# A helical minibinder at the surface of a JAB domain

The starting design was a 69-residue minibinder that rested against its target, a JAB domain-containing protein from Alphaproteobacteria, through its second and third helices and its C-terminal tail.

Target sequence: MQPLIDLYLEGHTVERCGFIFRDGSIVEIDNVHSEPERGFRMDPKQILEHVDNPDLVGTWHTHPGGDPNLSQEDYAGFLSWPHLEHHIVGELRGTPTVESFVIDNGLVLKK

Starting binder sequence: GMSEEELKKKLKKLIVEYFKDDPDIEEDFEEVWPPLAEMIREEGIDPDKNFKDLVKKLYKVAKAMFGGR

In silico complex, binder last:
């Protein structure tokens, strides 16, 4: 997922989020969370622009300065979109890393 | 057929009940409704024939993906 690594390396203090498509392209959605340095909430109007695109295959978000591990809030959010793959970009021992997750039978599983 | 006002009222009631634990759900619905209503008008969608699909679309969009560390 080099485009997500490149985006992460731009440097940021707030979580960024968006969609990923079948051809590997990404789209960023505005993070409208009240505390964007600690969480994200995708702008619903921008979601509407993409939700019916048949090439939409996943979501992504960043953990600026943190690990790409699944939080309780991430778990709940991912379960709400069970047909997509979900990607978190963070750092493992200082190295930008993407972790990917799928939903199987109501459970979030690391891919 | 169902008027646009009747459709909004029905959809809002369903979404608010389904996401009753989300304090932002009413505000989210109000943000999504205008572009959704415009889509319905422009595409000539009959809400009586497509109600289930409209509920699914609203559900996906109105709850806005959220998370964090």

All structures and changes in binding described here were calculated, and none was measured.

On the binder's second helix, Asp28 formed a salt bridge with target Arg41, and Pro35 lay against target Lys45 and Leu48. On the third, Lys57 paired with target Asp52, Lys60 touched target Val51, and Val61 covered target Pro44, Ile47 and Leu48. Binder Lys63 hydrogen-bonded to target Ser80, while binder Met65 sat among the target's Phe40, Met42, Gly77, Phe78 and Trp81. The tail added mostly backbone hydrogen bonds. Each trial was built on the current lead, the best design up to that point, and compared with it.

## The third helix and the tail

The first trial combined Asp22Glu and Phe66Tyr, and predicted binding was greatly reduced. Binder Asp22, in a loop, had made no lasting contact, and Phe66, on the third helix, had only grazed target Phe40, Arg41, Glu73 and Gly77. The variant could not be placed on the target with confidence, and these sparse contacts did not explain why an extra methylene and a hydroxyl cost so much.

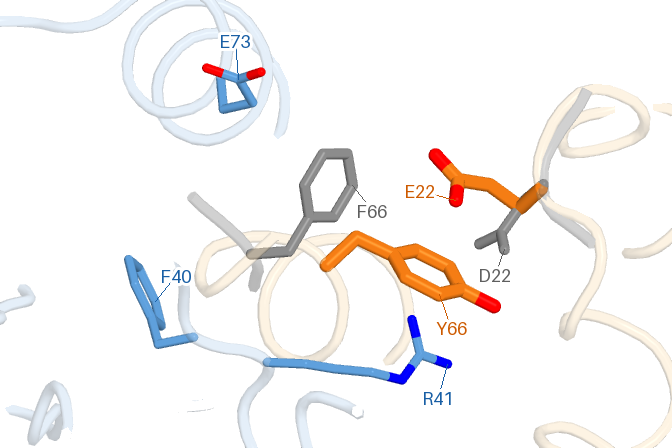
Phe66Tyr and Asp22Glu, with the variant laid onto the earlier pose near target Phe40, Arg41 and Glu73; old side chains are gray, new ones orange and target residues blue. Dashes in these pictures mark polar contacts in a single prediction; a bond that most other predictions lack is treated as absent in the text.

Leu36Gln with Val61Thr gave much weaker predicted binding, again without a reliable pose. Binder Leu36, on the second helix, had brushed target Leu48, and Val61 had packed against target Pro44, Ile47 and Leu48. Both substitutions brought polar groups to a nonpolar surface, where shedding water is poorly repaid. That was a plausible cause, although their shares could not be separated.

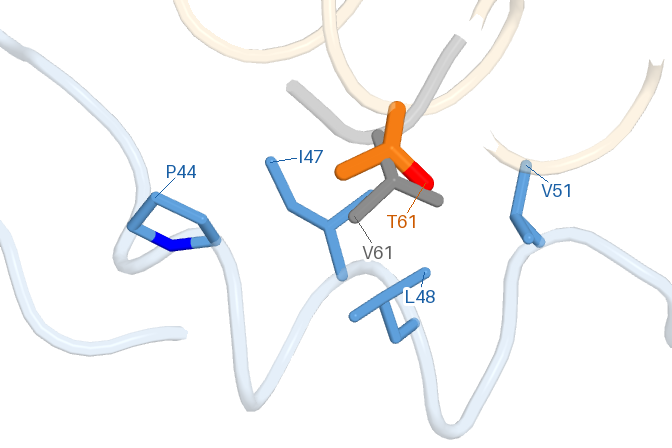
Val61Thr beside target Pro44, Ile47, Leu48 and Val51.

Gly67Leu, in the binder's tail, greatly improved predicted binding. The glycine had offered a backbone hydrogen bond to target Phe40, whereas the leucine packed into a largely aromatic pocket formed by target Phe40, Thr59, Gly77, Phe78 and Trp81. The pose shifted: binder Lys57, Lys63 and Ala64 gained packing on target Asp52, Trp81 and Ile47, respectively, and binder Val61 left target Pro44. Burial of the new side chain, together with this reseating, probably accounted for the gain. The variant became the current lead.

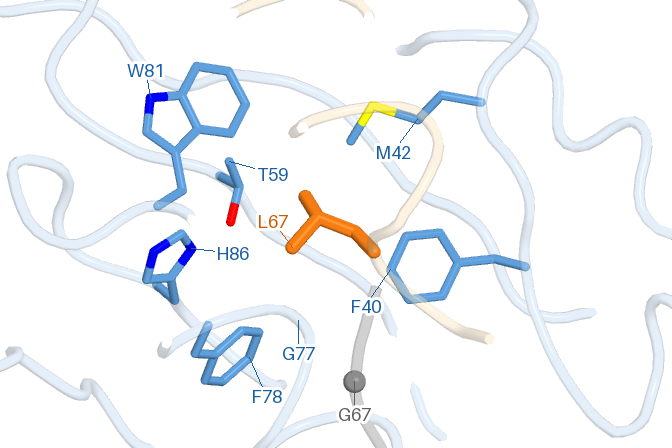
Gly67Leu, with the old binder laid onto the new pose, among target Phe40, Met42, Thr59, Gly77, Phe78, Trp81 and His86.

With Lys60Tyr and Arg69Val, predicted binding was sharply reduced. The tyrosine kept the lysine's contact with target Val51 but could not keep its salt bridge to target Asp52. At the binder's C-terminus, valine removed a positive charge lying near target Arg41, yet only skimmed a polar area that included target Glu15, Arg38, Ser71 and Glu73. Binder Phe66 and Leu67 also lost packing on target Ala76 and Trp81, respectively, which suggested a less well seated tail.

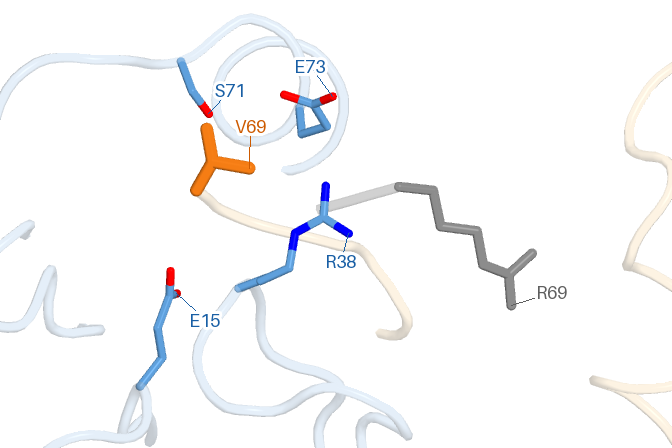
Arg69Val, with the old binder laid onto the new pose, near target Glu15, Arg38, Ser71 and Glu73.

## The surface from Val51 to Trp81

Pairing Lys57Arg with Lys60Tyr made predicted binding weaker. Binder Arg57 preserved the salt bridge to target Asp52 but lost the lysine's packing on target Leu48. Tyr60 touched target Val51 and Trp81 while giving up its own position's bridge to Asp52, and binder Lys63 gained a hydrogen bond to the backbone of target Ser80. The new contacts apparently did not cover the losses.

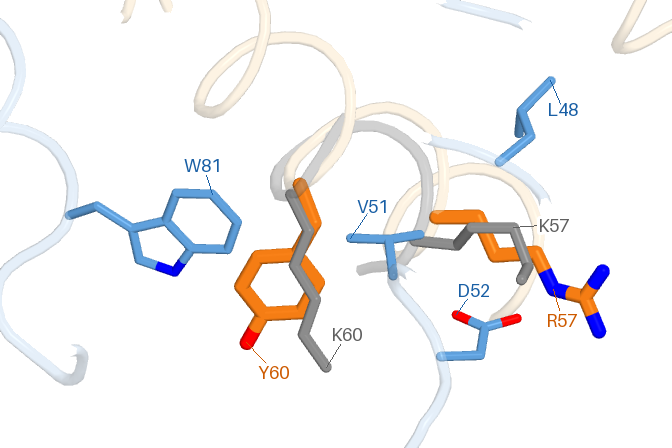
Lys60Tyr and Lys57Arg beside target Leu48, Val51, Asp52 and Trp81.

Predicted binding was stronger after Asp22Arg and Lys63Arg, and both were carried into the current lead. Binder residue 22 had no persistent target contact before or after in this comparison, and Arg63 packed on target Trp81 as the lysine had. A flat guanidinium group can stack well on an indole ring, and the binder's net charge also became more positive, but the contacts did not show which substitution helped.

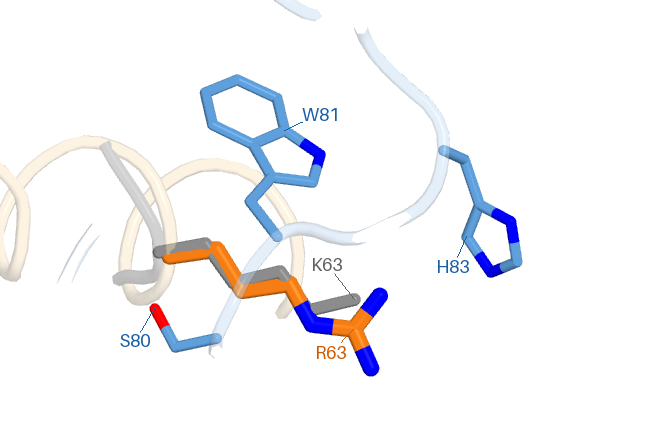
Lys63Arg near target Ser80, Trp81 and His83.

Lys60Leu together with Leu67Arg left predicted binding essentially unchanged, and the current lead was kept. Binder Leu60 packed on target Val51 and Asp52 without a salt bridge. Arg67 lay outside the aromatic pocket, against the like-charged target Arg41. Meanwhile, binder Phe66 moved from target Ser80 onto Phe40 and Phe78, and binder Lys57 gained a hydrogen bond to the backbone of target Leu48. The phenylalanine may have stood in for the missing leucine, a reminder that neighbors can exchange roles.

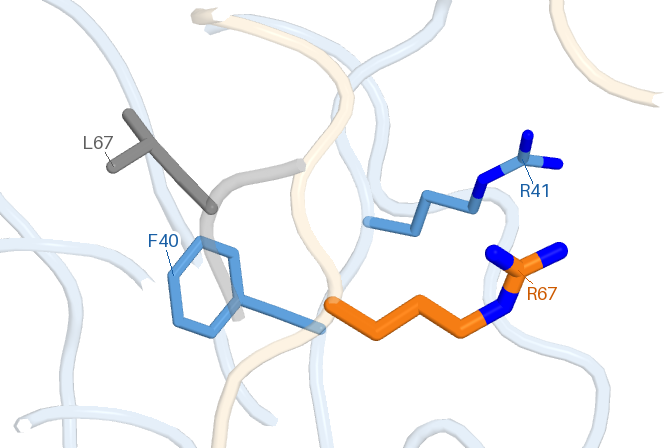
Leu67Arg, with the old binder laid onto the new pose, beside target Phe40 and Arg41.

## The second helix and the Arg41 loop

Glu38Val made no appreciable difference to predicted binding and was not retained. This glutamate on the binder's second helix had only fleetingly met target Lys45, and the valine made no regular contact, so there was probably little to lose.

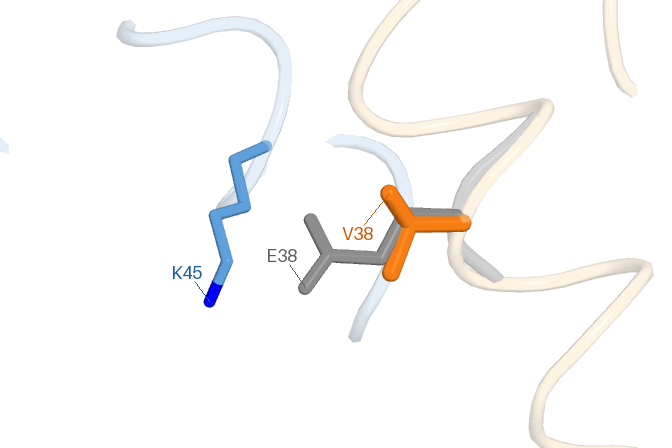
Glu38Val near target Lys45.

The next trial introduced Asp28Val and Leu36Phe, which improved predicted binding and gave a new current lead. Binder Val28 relinquished the salt bridge to target Arg41, while Phe36 packed on target Leu48 as the leucine had. Nearby, binder Pro35 moved from target Leu48 to Pro44, binder Glu38 formed a salt bridge with target Lys45, and binder Lys57 reached target Val51. The larger ring may have settled the helix more favorably, though neither substitution was tested alone.

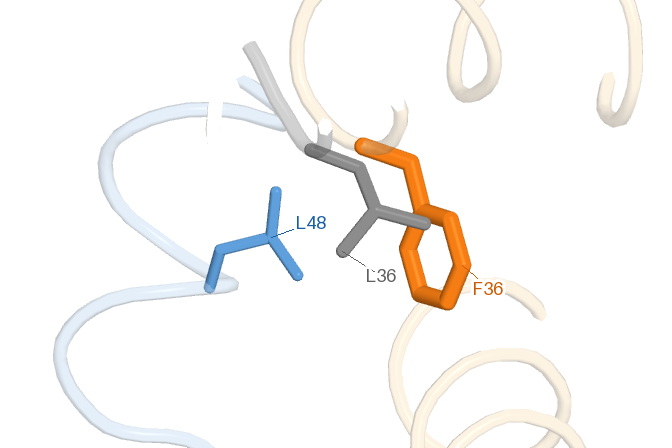
Leu36Phe against target Leu48.

Predicted binding held about level with Phe66Leu and Arg69Thr, so neither was adopted. Binder Leu66 made only glancing contact with target Gly77 and Ser80, where the phenylalanine had packed on Ser80. Thr69 kept the backbone hydrogen bond to target Phe40, removed the like charge near target Arg41, hydrogen-bonded to His33 and Arg41, and packed on target Glu73. Arg41 also gained a salt bridge from binder Asp24 and a hydrogen bond from the backbone of binder Met65. However, binder Glu38 lost target Lys45 and binder Lys57 lost target Val51, so gains and losses seemed to cancel.

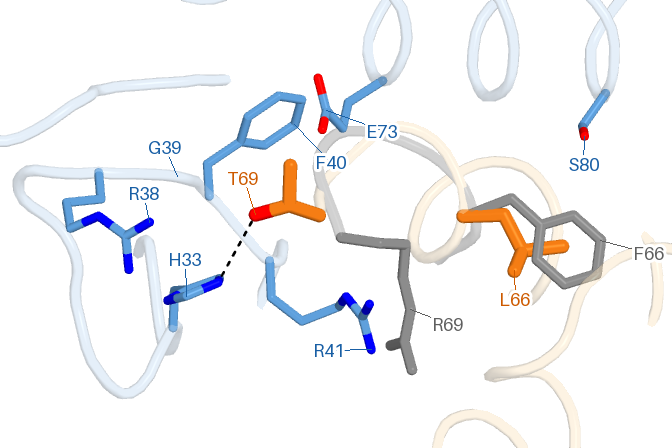
Arg69Thr and Phe66Leu with target His33, Arg38, Gly39, Phe40, Arg41, Glu73 and Ser80.

After Glu27Asp, predicted binding was about the same, and the glutamate stayed. Binder Glu27 had formed a salt bridge with target Arg41 that the shorter aspartate did not maintain. That bridge appeared dispensable, perhaps because binder Glu31 could also pair with the arginine.

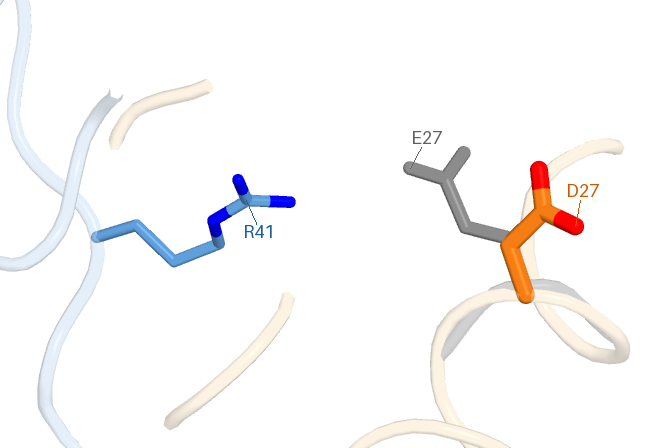
Glu27Asp near target Arg41.

Glu38Gln and Met65Trp together reduced predicted binding. The neutral binder Gln38 lost the salt bridge to target Lys45. Binder Met65 had packed on target Arg41, Pro44 and Ile47, and the rigid tryptophan kept Arg41 and Pro44 but missed Ile47. Although the backbones of binder Trp65 and Gly68 now hydrogen-bonded to Arg41 and binder Arg69 no longer crowded it, binder Glu31 lost its bridge to that residue. Poorer ion pairing or poorer packing could have been responsible.

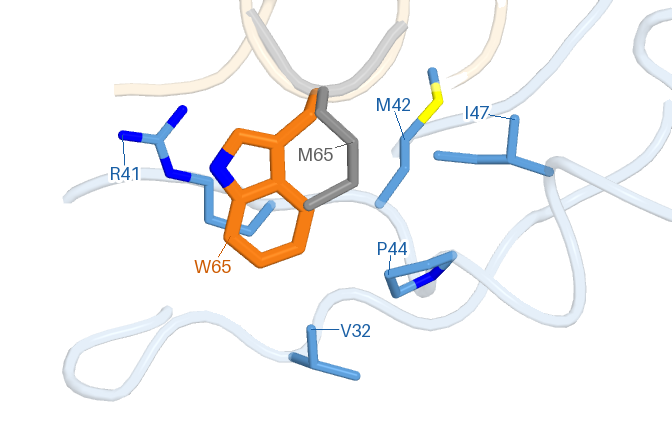
Met65Trp among target Val32, Arg41, Met42, Pro44 and Ile47.

## The Leu48 patch and the aromatic pocket

Predicted binding was far weaker with Phe36Asn and Arg69Met. Binder Asn36 still touched target Leu48, but with a small polar amide in place of a ring. Met69 packed on target Arg41 without the charge repulsion, yet lost the backbone hydrogen bond to target Phe40. Either could have hurt, although the result echoed the earlier trial with an amide at position 36.

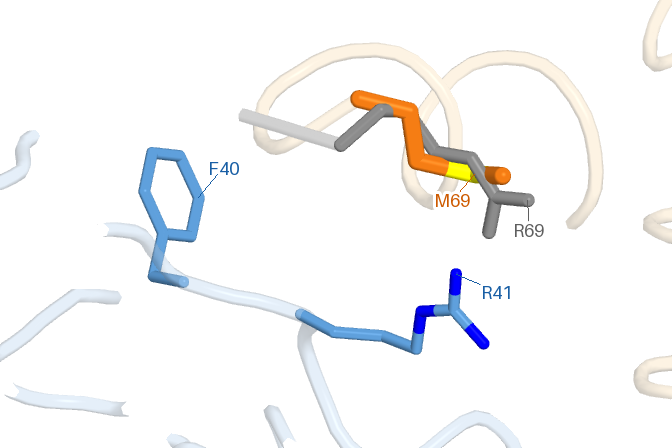
Arg69Met beside target Phe40 and Arg41.

Lys57Ala with Phe66Val brought a large reduction in predicted binding. Binder Lys57 had laid its chain across target Leu48, Val51 and Asp52 and paired with the aspartate, which alanine scarcely reached. Val66 only brushed target Gly77 and Ser80, and the bridge from binder Glu38 to target Lys45 disappeared. Because leucine at 66 had made similarly slight contact in a variant that held level, the lysine was the likelier loss, though valine's poor fit to helices may have contributed.

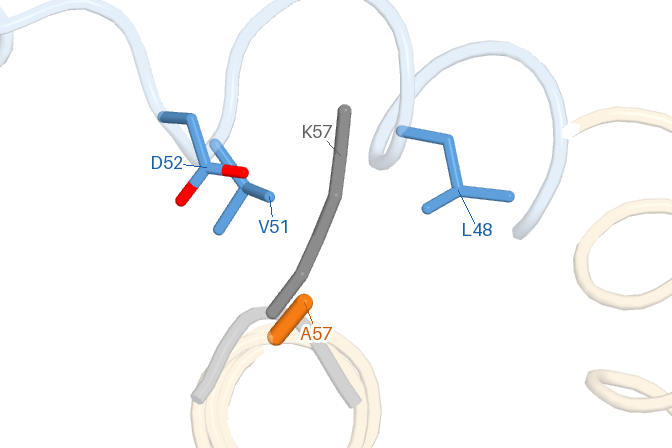
Lys57Ala near target Leu48, Val51 and Asp52.

The combination of Met65Asp and Leu67Ile left predicted binding much weaker, with no dependable pose. Binder Met65 had covered target Arg41, Pro44 and Ile47, and Leu67 had filled the pocket around target Phe78. A short carboxylate would suit the proline and isoleucine poorly, and a side chain branched next to the backbone might fit the pocket differently. Without a pose, both explanations remained conjecture.

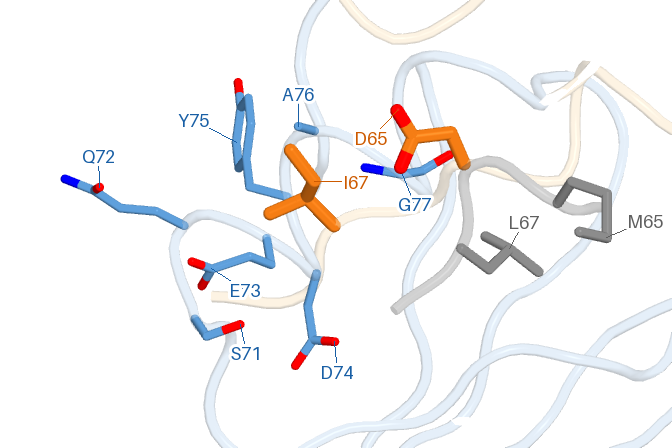
Leu67Ile and Met65Asp, with the variant laid onto the earlier pose, near target Ser71, Gln72, Glu73, Asp74, Tyr75, Ala76 and Gly77.

Ala64Ile, on the binder's third helix, reduced predicted binding. The isoleucine kept the alanine's contacts with target Ile47 and Trp81 and added target Phe19 and Met42, while binder Lys60 gained Trp81. However, binder Leu67 lost Trp81, and binder Arg22 lost a hydrogen bond to target Ser80 that it made in the current lead. The added bulk seemed to gain local contact by displacing other parts of the interface.

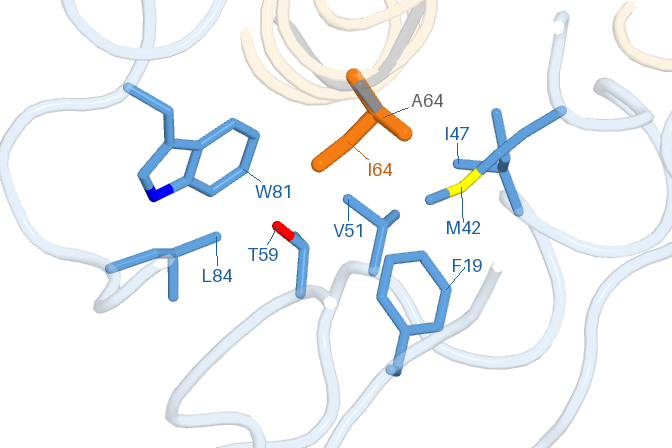
Ala64Ile among target Phe19, Met42, Ile47, Val51, Thr59, Trp81 and Leu84.

## The interface as a whole

The best design overall carried Asp22Arg, Asp28Val, Leu36Phe, Lys63Arg and Gly67Leu. Its predicted binding was much stronger than that of the starting design, and its interface was modelled with confidence.

Final binder sequence: GMSEEELKKKLKKLIVEYFKDRPDIEEVFEEVWPPFAEMIREEGIDPDKNFKDLVKKLYKVARAMFLGR

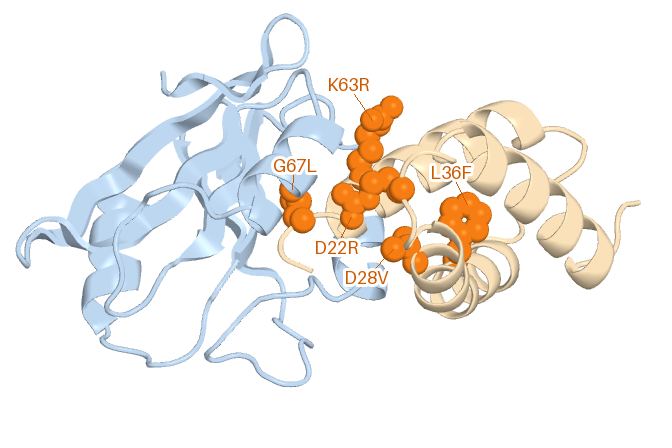
The final complex, with the target pale blue, the binder pale orange and side chains that differ from the start shown as orange spheres.

The predictions favored covering two adjoining nonpolar surfaces. The target's pocket at Phe40, Phe78 and Trp81 suited a hydrophobic side chain, with binder Leu67 giving the clearest gain and Phe66 apparently able to deputize. The target's Pro44, Ile47 and Leu48 were well served by nonpolar binder residues: Pro35, Phe36, Val61, a flexible Met65 and a small Ala64.

At the margins, the predictions favored long basic side chains on the binder, with Lys57 reaching across target Leu48 to Asp52 and Arg63 lying on target Trp81. Individual salt bridges to target Arg41 appeared optional. Extra bulk at binder position 64 was disfavored in isolation. Paired substitutions also argued, less directly, against polar residues at 36 and 61, aspartate or tryptophan at 65, alanine at 57, tyrosine at 60, and valine or methionine at 69.